User: The target is a glutaredoxin family protein from a Spirochaetota bacterium.

Target sequence: MIENITFTYRDGSHDAGNVTVYALSTCGHCKRALNFLDSNSVKYRFVYVDLLPSEEKNKLKDYLVQKSNMYVAFPFLVIDDNTFFTGFIEEEWRRMLKLEK

Starting nanobody, numbered sequentially along the chain: QVQLQESGGGLVQAGGSLRLSCAASGNIFGIYFMGWYRQAPGKEREFVAGIFFNGGTDYADSVKGRFTISRDNAKNTVYLQMNSLKPEDTAVYYCAVEAPTGDDFFDAEEYWGQGTQVTVSS

Co-folded model of the target and the binder:
Amino acid sequence: MIENITFTYRDGSHDAGNVTVYALSTCGHCKRALNFLDSNSVKYRFVYVDLLPSEEKNKLKDYLVQKSNMYVAFPFLVIDDNTFFTGFIEEEWRRMLKLEK
Amino acid sequence: QVQLQESGGGLVQAGGSLRLSCAASGNIFGIYFMGWYRQAPGKEREFVAGIFFNGGTDYADSVKGRFTISRDNAKNTVYLQMNSLKPEDTAVYYCAVEAPTGDDFFDAEEYWGQGTQVTVSS
């Protein structure tokens, strides 16, 4: 379960729900996704999964695959524990986060 | 486990076009993302364009409408068609892929090419 994971929280004026991003710390397109959220003032939380201890990483793997029923790759976007998207495609993220085109 | 071979760089006049290629070999199953970054002298490496295995594409604002990324799955090759080139596009262009080191992406790594020089003269 994810309750033991320490997330980094970013405040913002745009509240699109419970926005969570799972990312890799060495991944350029993950950083691009986080910069996109910051630039649009989106309120969100994130974690670099590659920096987690192995036990937490393994529990997170099982949780994300089971919950989403998807092929999980990064960045992985979750909104309100019921909307999932693999990868960063700006137009798709704008749509799901209800941001202006 | 993944080797990248870039080609297609060179010298071109402003307004011209180039097509970059990056062929992936080795353990290529599970490549989720293929993309291009560039680095000009004295600047940080910046994202240019990327393509995901589901066909989705993303572009930096500075290249939208001028550059097109595409993928040939039969050749495991990503292409960057660069049109209407400007002197500001002068940089070393790097291919990058994200691929798992095991059976899932939680142990994935980003693999980088050696870079190819693109020079756009005025």
């Amino acid at each position: 379960m994810i309750e033991n994971i320490t997330f980094t929280y970013r405040d913002g004026s745009h509240d699109a729900g419970n926005v969570t991003v799972y990312a890799l710390s060495t991944c350029g397109h993950c950083k691009r996704a986080l910069n996109f959220l910051d630039s649009n003032s989106v309120k969100y939380r994130f974690v670099y999964v590659d920096l987690l201890p192995s036990e937490e990483k393994n529990k997170l793997k099982d949780y994300l695959v089971q919950k989403s029923n998807m092929y999980v790759a990064f960045p992985f976007l979750v909104i309100d524990d019921n909307t999932f998207f693999t990868g960063f495609i700006e137009e798709e993220w704008r749509r799901m986060l209800k941001l202006e085109k | 486990q993944v080797q990248l071979q870039e080609s297609g760089g060179g010298l071109v006049q402003a307004g011209g076009s180039l097509r970059l290629s990056c062929a992936a070999s080795g353990n290529i199953f599970g490549i989720y993302f293929m993309g291009w970054y560039r680095q000009a002298p004295g600047k940080e490496r910046e994202f240019v364009a990327g393509i995901f295995f589901n066909g989705g594409t993303d572009y930096a604002d500075s290249v939208k409408g001028r550059f097109t990324i595409s993928r040939d799955n039969a050749k495991n090759t990503v292409y960057l068609q660069m049109n209407s080139l400007k002197p500001e596009d002068t940089a070393v262009y790097y291919c990058a892929v994200e691929a798992p080191t095991g059976d899932d992406f939680f142990d994935a790594e980003e693999y980088w090419g050696q870079g190819t020089q693109v020079t756009v003269s005025s």

Model: All structures and effects of sequence changes described here are inferred from computed models rather than measured.

User: Would G30->D in CDR1 leave the nanobody binding the target any differently from the starting design?

Model: No, predicted binding is essentially the same. G30 only grazes the target's loop residue Y71, and the aspartate finds no lasting partner, so its negative charge appears to add nothing. The binder's F106 also loses contact with target L64. The starting design remains the incumbent.

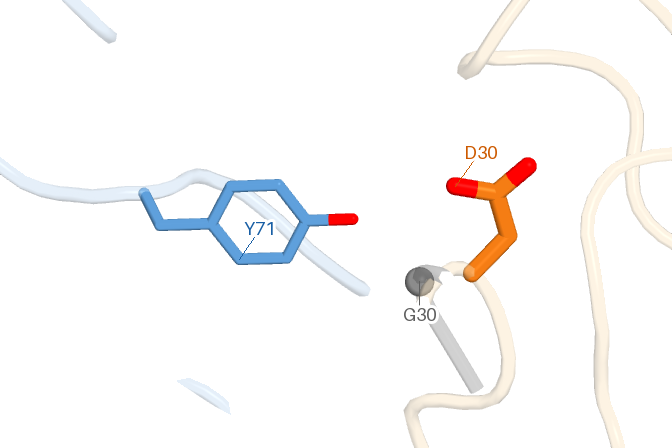
G30->D beside target Y71, with the old side chain gray, the new one orange and target residues blue. The close-ups each come from a single predicted structure, whose polar contacts are dashed; the discussion ignores those that don't recur across predictions.

User: Does the binder bind better with G30->R in CDR1 and F52->Y in CDR2?

Model: Yes, it is predicted to bind better. The long arginine rests against target Y71, which glycine hardly reached. Y52 keeps the phenylalanine's packing on target H29, G87 and F88, adds I89, and hydrogen-bonds to the F88 backbone. Tyrosine plausibly suits this loop by offering a hydroxyl without giving up the ring, but either replacement could account for the gain. Both enter the incumbent.

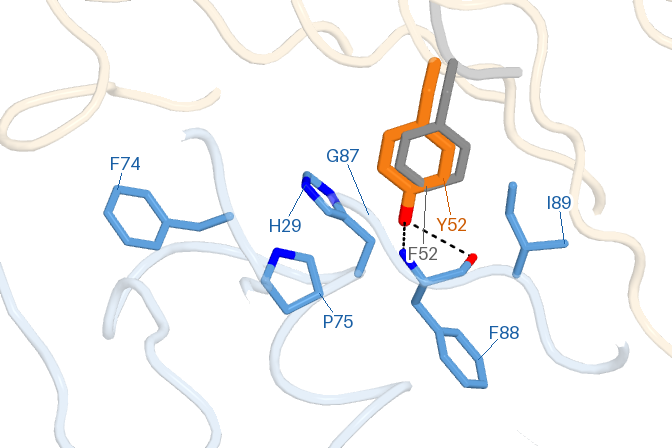
F52->Y with target H29, F74, P75, G87, F88 and I89.

User: Estimate whether G56->N in CDR2 improves, impairs or maintains binding.

Model: It likely maintains binding. Glycine just brushes target I89, whereas asparagine packs against it and hydrogen-bonds to the backbone of T86, on a target strand. Other contacts shift too, including a new salt bridge from binder K64 to target E91. These additions bring no clear predicted benefit, and G56 stays.

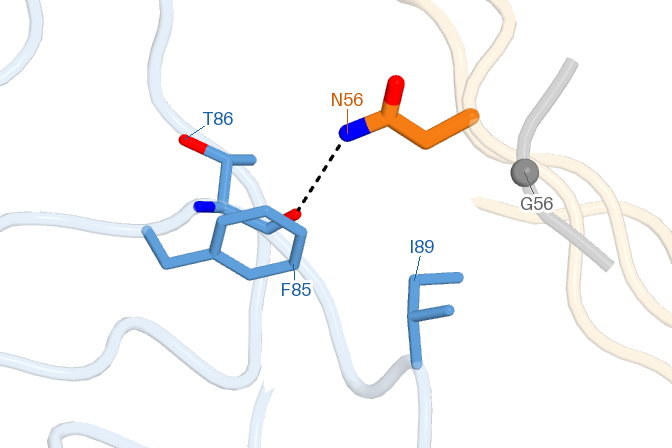
G56->N with target F85, T86 and I89.

User: Tell me what F106->W in CDR3 does to affinity.

Model: It leaves predicted affinity about unchanged. F106 sits among target V49, K57, K61, V72 and F74, where hydrophobic groups and the carbon stems of lysines can cradle a ring. Tryptophan keeps these partners and also reaches L60 and L64. The pocket seems to accept a larger aromatic without rewarding it, so the incumbent keeps F106.

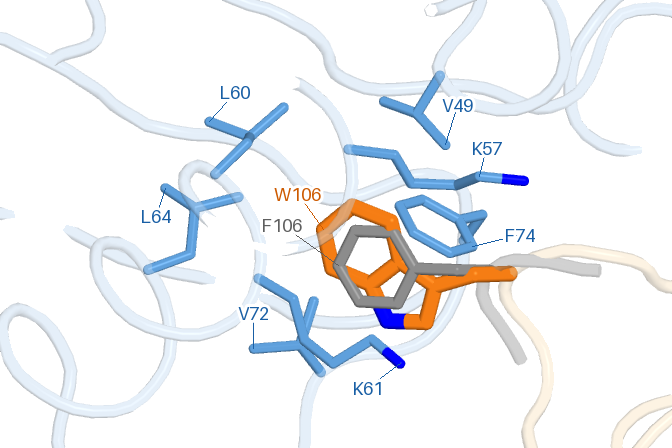
F106->W among target V49, K57, L60, K61, L64, V72 and F74.

User: What happens to binding when the binder carries F33->L in CDR1 and F106->S?

Model: Binding probably deteriorates sharply. The complex can no longer be modelled with confidence, so the new contacts are unknown. In the incumbent, F33 lies against H29 on a target helix and F106 fills the hydrophobic pocket. Leucine lacks a flat ring, and serine is small and polar, so either could undermine the fit. Neither is kept.

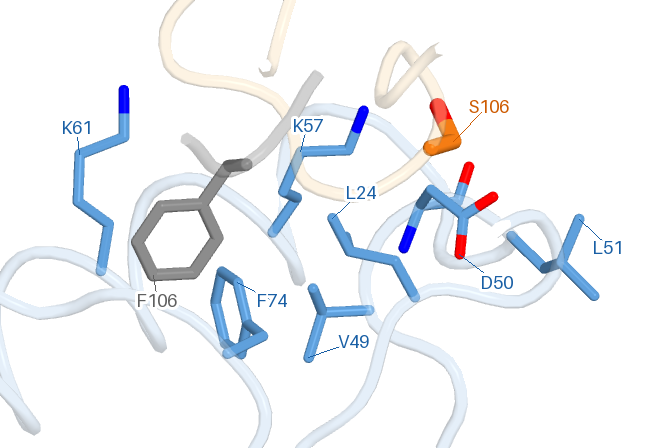
F106->S, with the variant laid onto the earlier design's pose, near target L24, V49, D50, L51, K57, K61 and F74.

User: Would Y32->Q and F33->Q in CDR1, together with F106->Q, change binding relative to the incumbent?

Model: Yes, predicted binding is far weaker, and no reliable docking arrangement emerges. The original rings pack against target A73, H29 and the pocket around F74, respectively. Swapping them all for polar amides probably removes too much nonpolar surface, though this variant cannot show which loss matters. The incumbent stands.

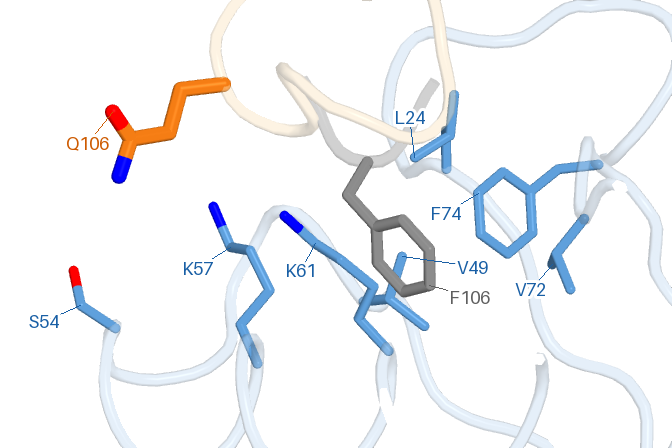
F106->Q, with the variant laid onto the earlier design's pose, near target L24, V49, S54, K57, K61, V72 and F74.

User: Does the binder bind better with F105->Y in CDR3?

Model: No, about the same in the prediction. F105 lies along the target loop at Y71, A73 and F74. Tyrosine holds on to Y71 and A73 but loses F74, and its hydroxyl gains no hydrogen bond to the target. Either ring seems adequate, and F105 is retained.

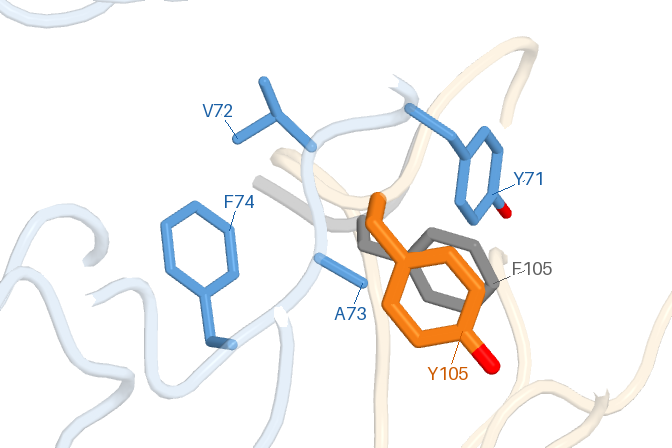
F105->Y with target Y71, V72, A73 and F74.

User: Estimate whether F33->E alone improves, impairs or maintains binding.

Model: It likely impairs binding. The incumbent's phenylalanine packs against target H29, but with glutamate the binder's placement becomes uncertain. An acid can pair with histidine in principle, yet the result suggests that this spot favors a ring over a flexible charged group, which is costly to bury. F33 stays.

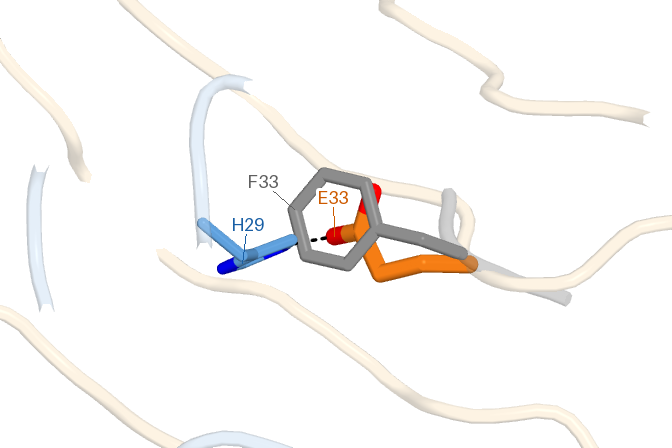
F33->E beside target H29.

User: Tell me what Y32->Q alone does to affinity.

Model: It raises predicted affinity. Tyrosine packs on target A73, while glutamine lightly touches L24, V72, A73 and F74. Elsewhere, binder F53 settles against target Y71, and binder D58 gains packing on I89 and a hydrogen bond to the E90 backbone, shedding a close approach to E90's like charge. Binder D107 loses its salt bridge to target K57, and F106 loses target V72.

The slimmer side chain may let the nanobody seat itself better. This also suggests that the earlier triple glutamine variant suffered from its changes at 33, 106 or both. Q32 joins the incumbent.

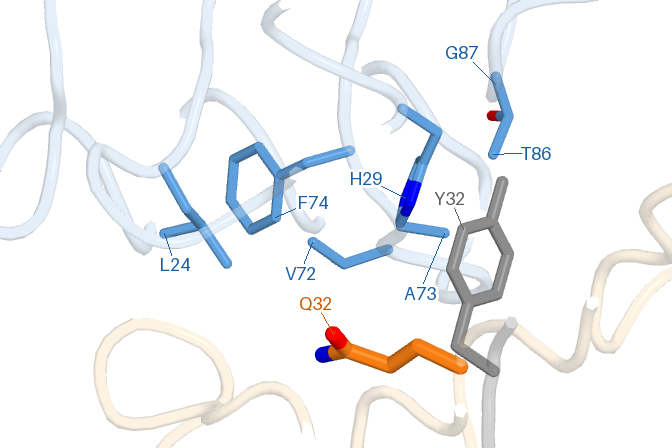
Y32->Q with target L24, H29, V72, A73, F74, T86 and G87.

User: What happens to binding when the binder carries F53->Y in CDR2?

Model: Binding probably stays level. Both rings pack against target Y71, and the added hydroxyl makes no new contact. The ring they share seems to do the work, and the incumbent is unchanged.

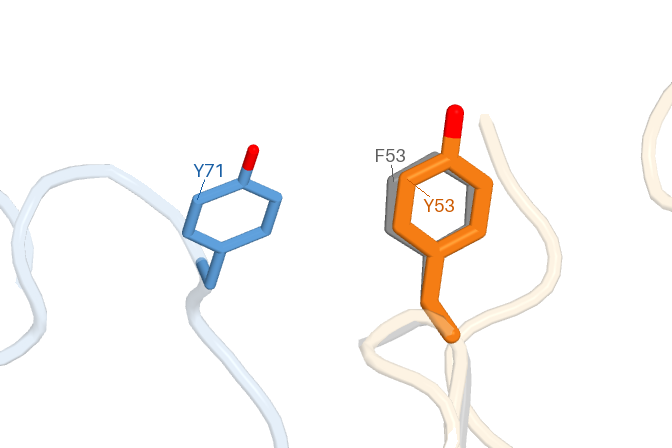
F53->Y beside target Y71.

User: Would D104->W in CDR3 leave the binder binding any differently from the incumbent?

Model: Yes, it is expected to bind more weakly. D104 forms a salt bridge with K61 on a target helix. Tryptophan cannot replace that charge pairing and finds no stable contact of its own, while binder E98 loses its packing on target C27. Complementary charge appears more useful here than bulk, so D104 is kept.

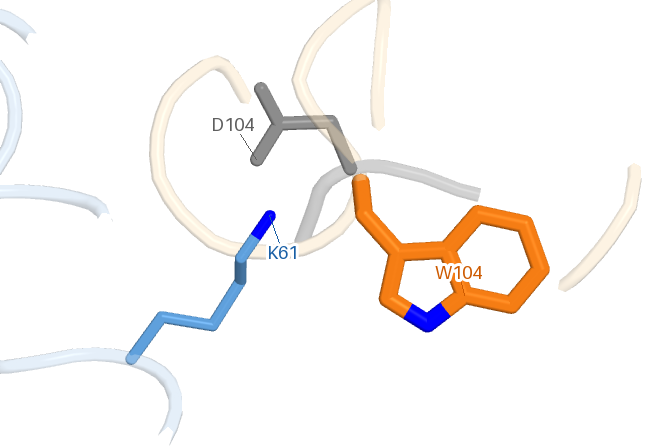
D104->W near target K61.

User: Does the binder bind better with the reversion R30->G plus F105->I?

Model: No, the prediction is worse. In this incumbent, R30 skims target M70 and V72, and F105 packs against K61, V65, V72 and F74. Glycine makes no persistent contact, and isoleucine retains only V72, although binder A108 gains a backbone hydrogen bond to target T26. A short, branched side chain may be unable to span the ring's patch, but losing arginine could also matter. Neither replacement is adopted.

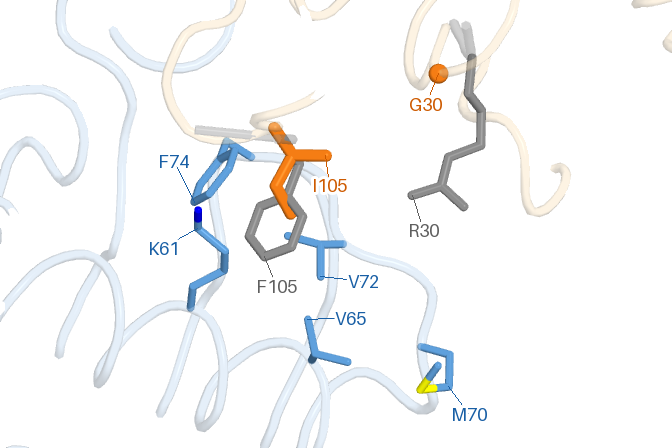
F105->I and R30->G with target K61, V65, M70, V72 and F74.

User: Estimate whether N54->T in CDR2, with F106->R and E109->N in CDR3, improves, impairs or maintains binding.

Model: It likely impairs binding severely. Binder N54 and E109 lose their faint contacts with target T86 and T26. F106 had been nestled among target V49, K57, L60, K61, L64 and F74, whereas arginine merely grazes target K57 and N58. Binder D58 also loses its hold on I89 and the E90 backbone, though R30 and Y52 gain hydrogen bonds to target Y71 and H29.

A positive charge is a poor match for a greasy pocket edged with lysines, making F106->R the likeliest cause, although it is not isolated. The incumbent stands.

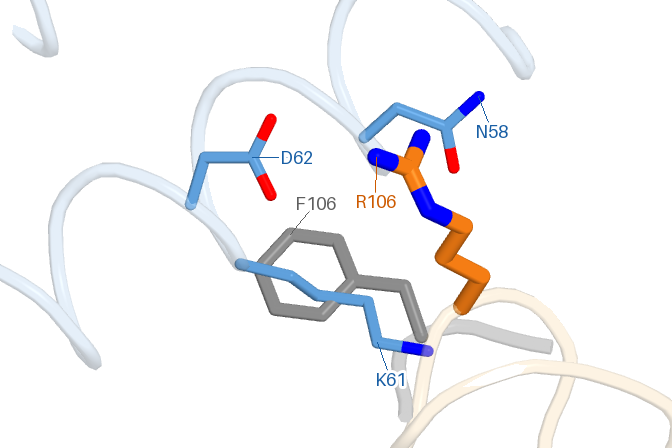
F106->R, with the old binder laid onto the new pose, near target N58, K61 and D62.

User: Tell me what G102->T in CDR3 does to affinity.

Model: It raises predicted affinity. Neither residue is in regular contact with the target, so contacts do not explain the gain. Threonine restricts the backbone more than glycine and might steady the loop carrying D104, F105 and F106, but that is conjecture. T102 is carried forward.

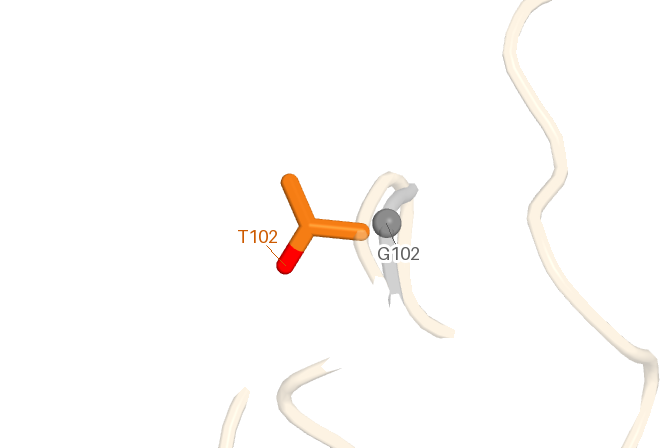
G102->T, with no target residue near enough to be drawn.

User: What happens to binding when the binder carries F33->Y in CDR1, with F53->Y and T57->A in CDR2?

Model: Binding probably improves. Y33 still packs against target H29, Y53 still meets Y71, and binder A57 brushes I89 as threonine did, so the contacts offer no clear reason. F53->Y alone was neutral on an earlier incumbent, which hints at the other replacements or the combination, but none can be credited individually. All three enter the incumbent.

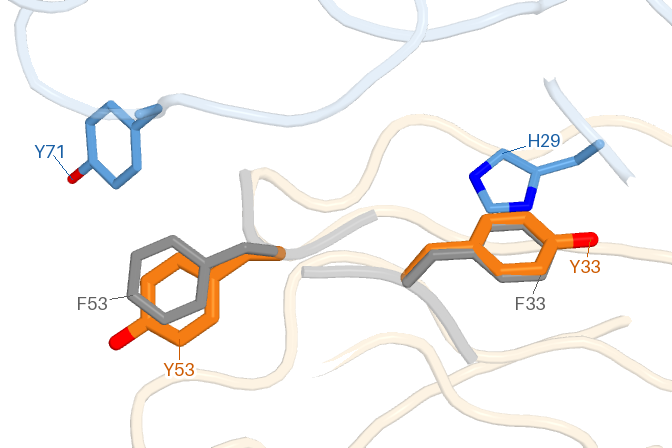
F33->Y and F53->Y with target H29 and Y71.

User: Would D58->I in CDR2 change binding relative to the incumbent?

Model: Yes, modelled binding is much weaker. Binder D58 forms a salt bridge with target R32, packs on I89 and hydrogen-bonds to the E90 backbone. Isoleucine trades all this for packing on F88. Binder E110 also loses its hydrogen bond to the target's G28 backbone, although Y52 gains one to H29. Hydrophobic contact appears to be a poor substitute for these polar links, and D58 stays.

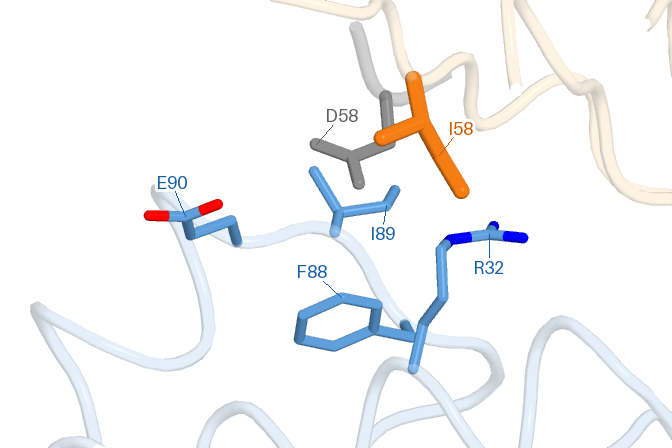
D58->I with target R32, F88, I89 and E90.

User: Which design is best overall?

Model: It is the one carrying G30->R, Y32->Q, F33->Y, F52->Y, F53->Y, T57->A and G102->T. It is predicted to bind far better than the starting nanobody, with a confidently modelled interface.

Its sequence is: QVQLQESGGGLVQAGGSLRLSCAASGNIFRIQYMGWYRQAPGKEREFVAGIYYNGGADYADSVKGRFTISRDNAKNTVYLQMNSLKPEDTAVYYCAVEAPTTDDFFDAEEYWGQGTQVTVSS

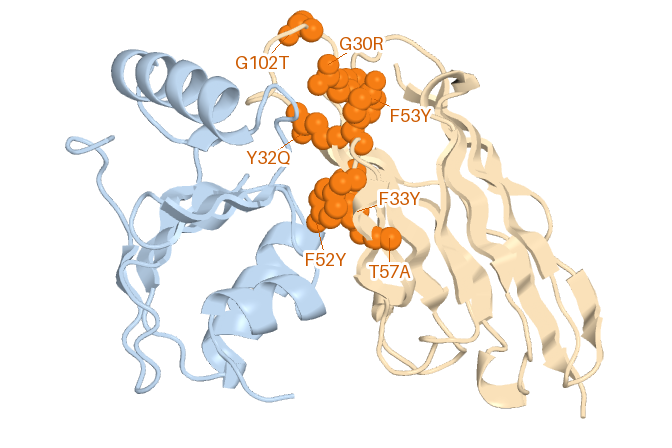
The whole final complex, with the target pale blue, the binder pale orange and side chains that differ from the start as orange spheres.

User: What does this target want from a binder?

Model: The predictions favor aromatic packing supported by well-placed acids. Binder position 106 suits phenylalanine or tryptophan, filling the pocket lined by target V49, L60, L64 and F74. Phenylalanine or tyrosine serves at 105 along the neighboring loop, at 33 against target H29 and at 53 against Y71. Binder D58 and D104 supply salt bridges to target R32 and K61.

Glutamine is favored over tyrosine at binder position 32, and threonine over glycine at 102. Y52 and R30, beneficial as a pair, hydrogen-bond to the backbones of target F88 and M70 in the best design.

The predictions argue against hydrophobic substitutes for those two aspartates and against glutamate at 33. Small, polar or positive residues at 106 also look risky, though they appear only alongside other replacements. Extra contacts alone, as with N56 or W106, need not improve predicted binding.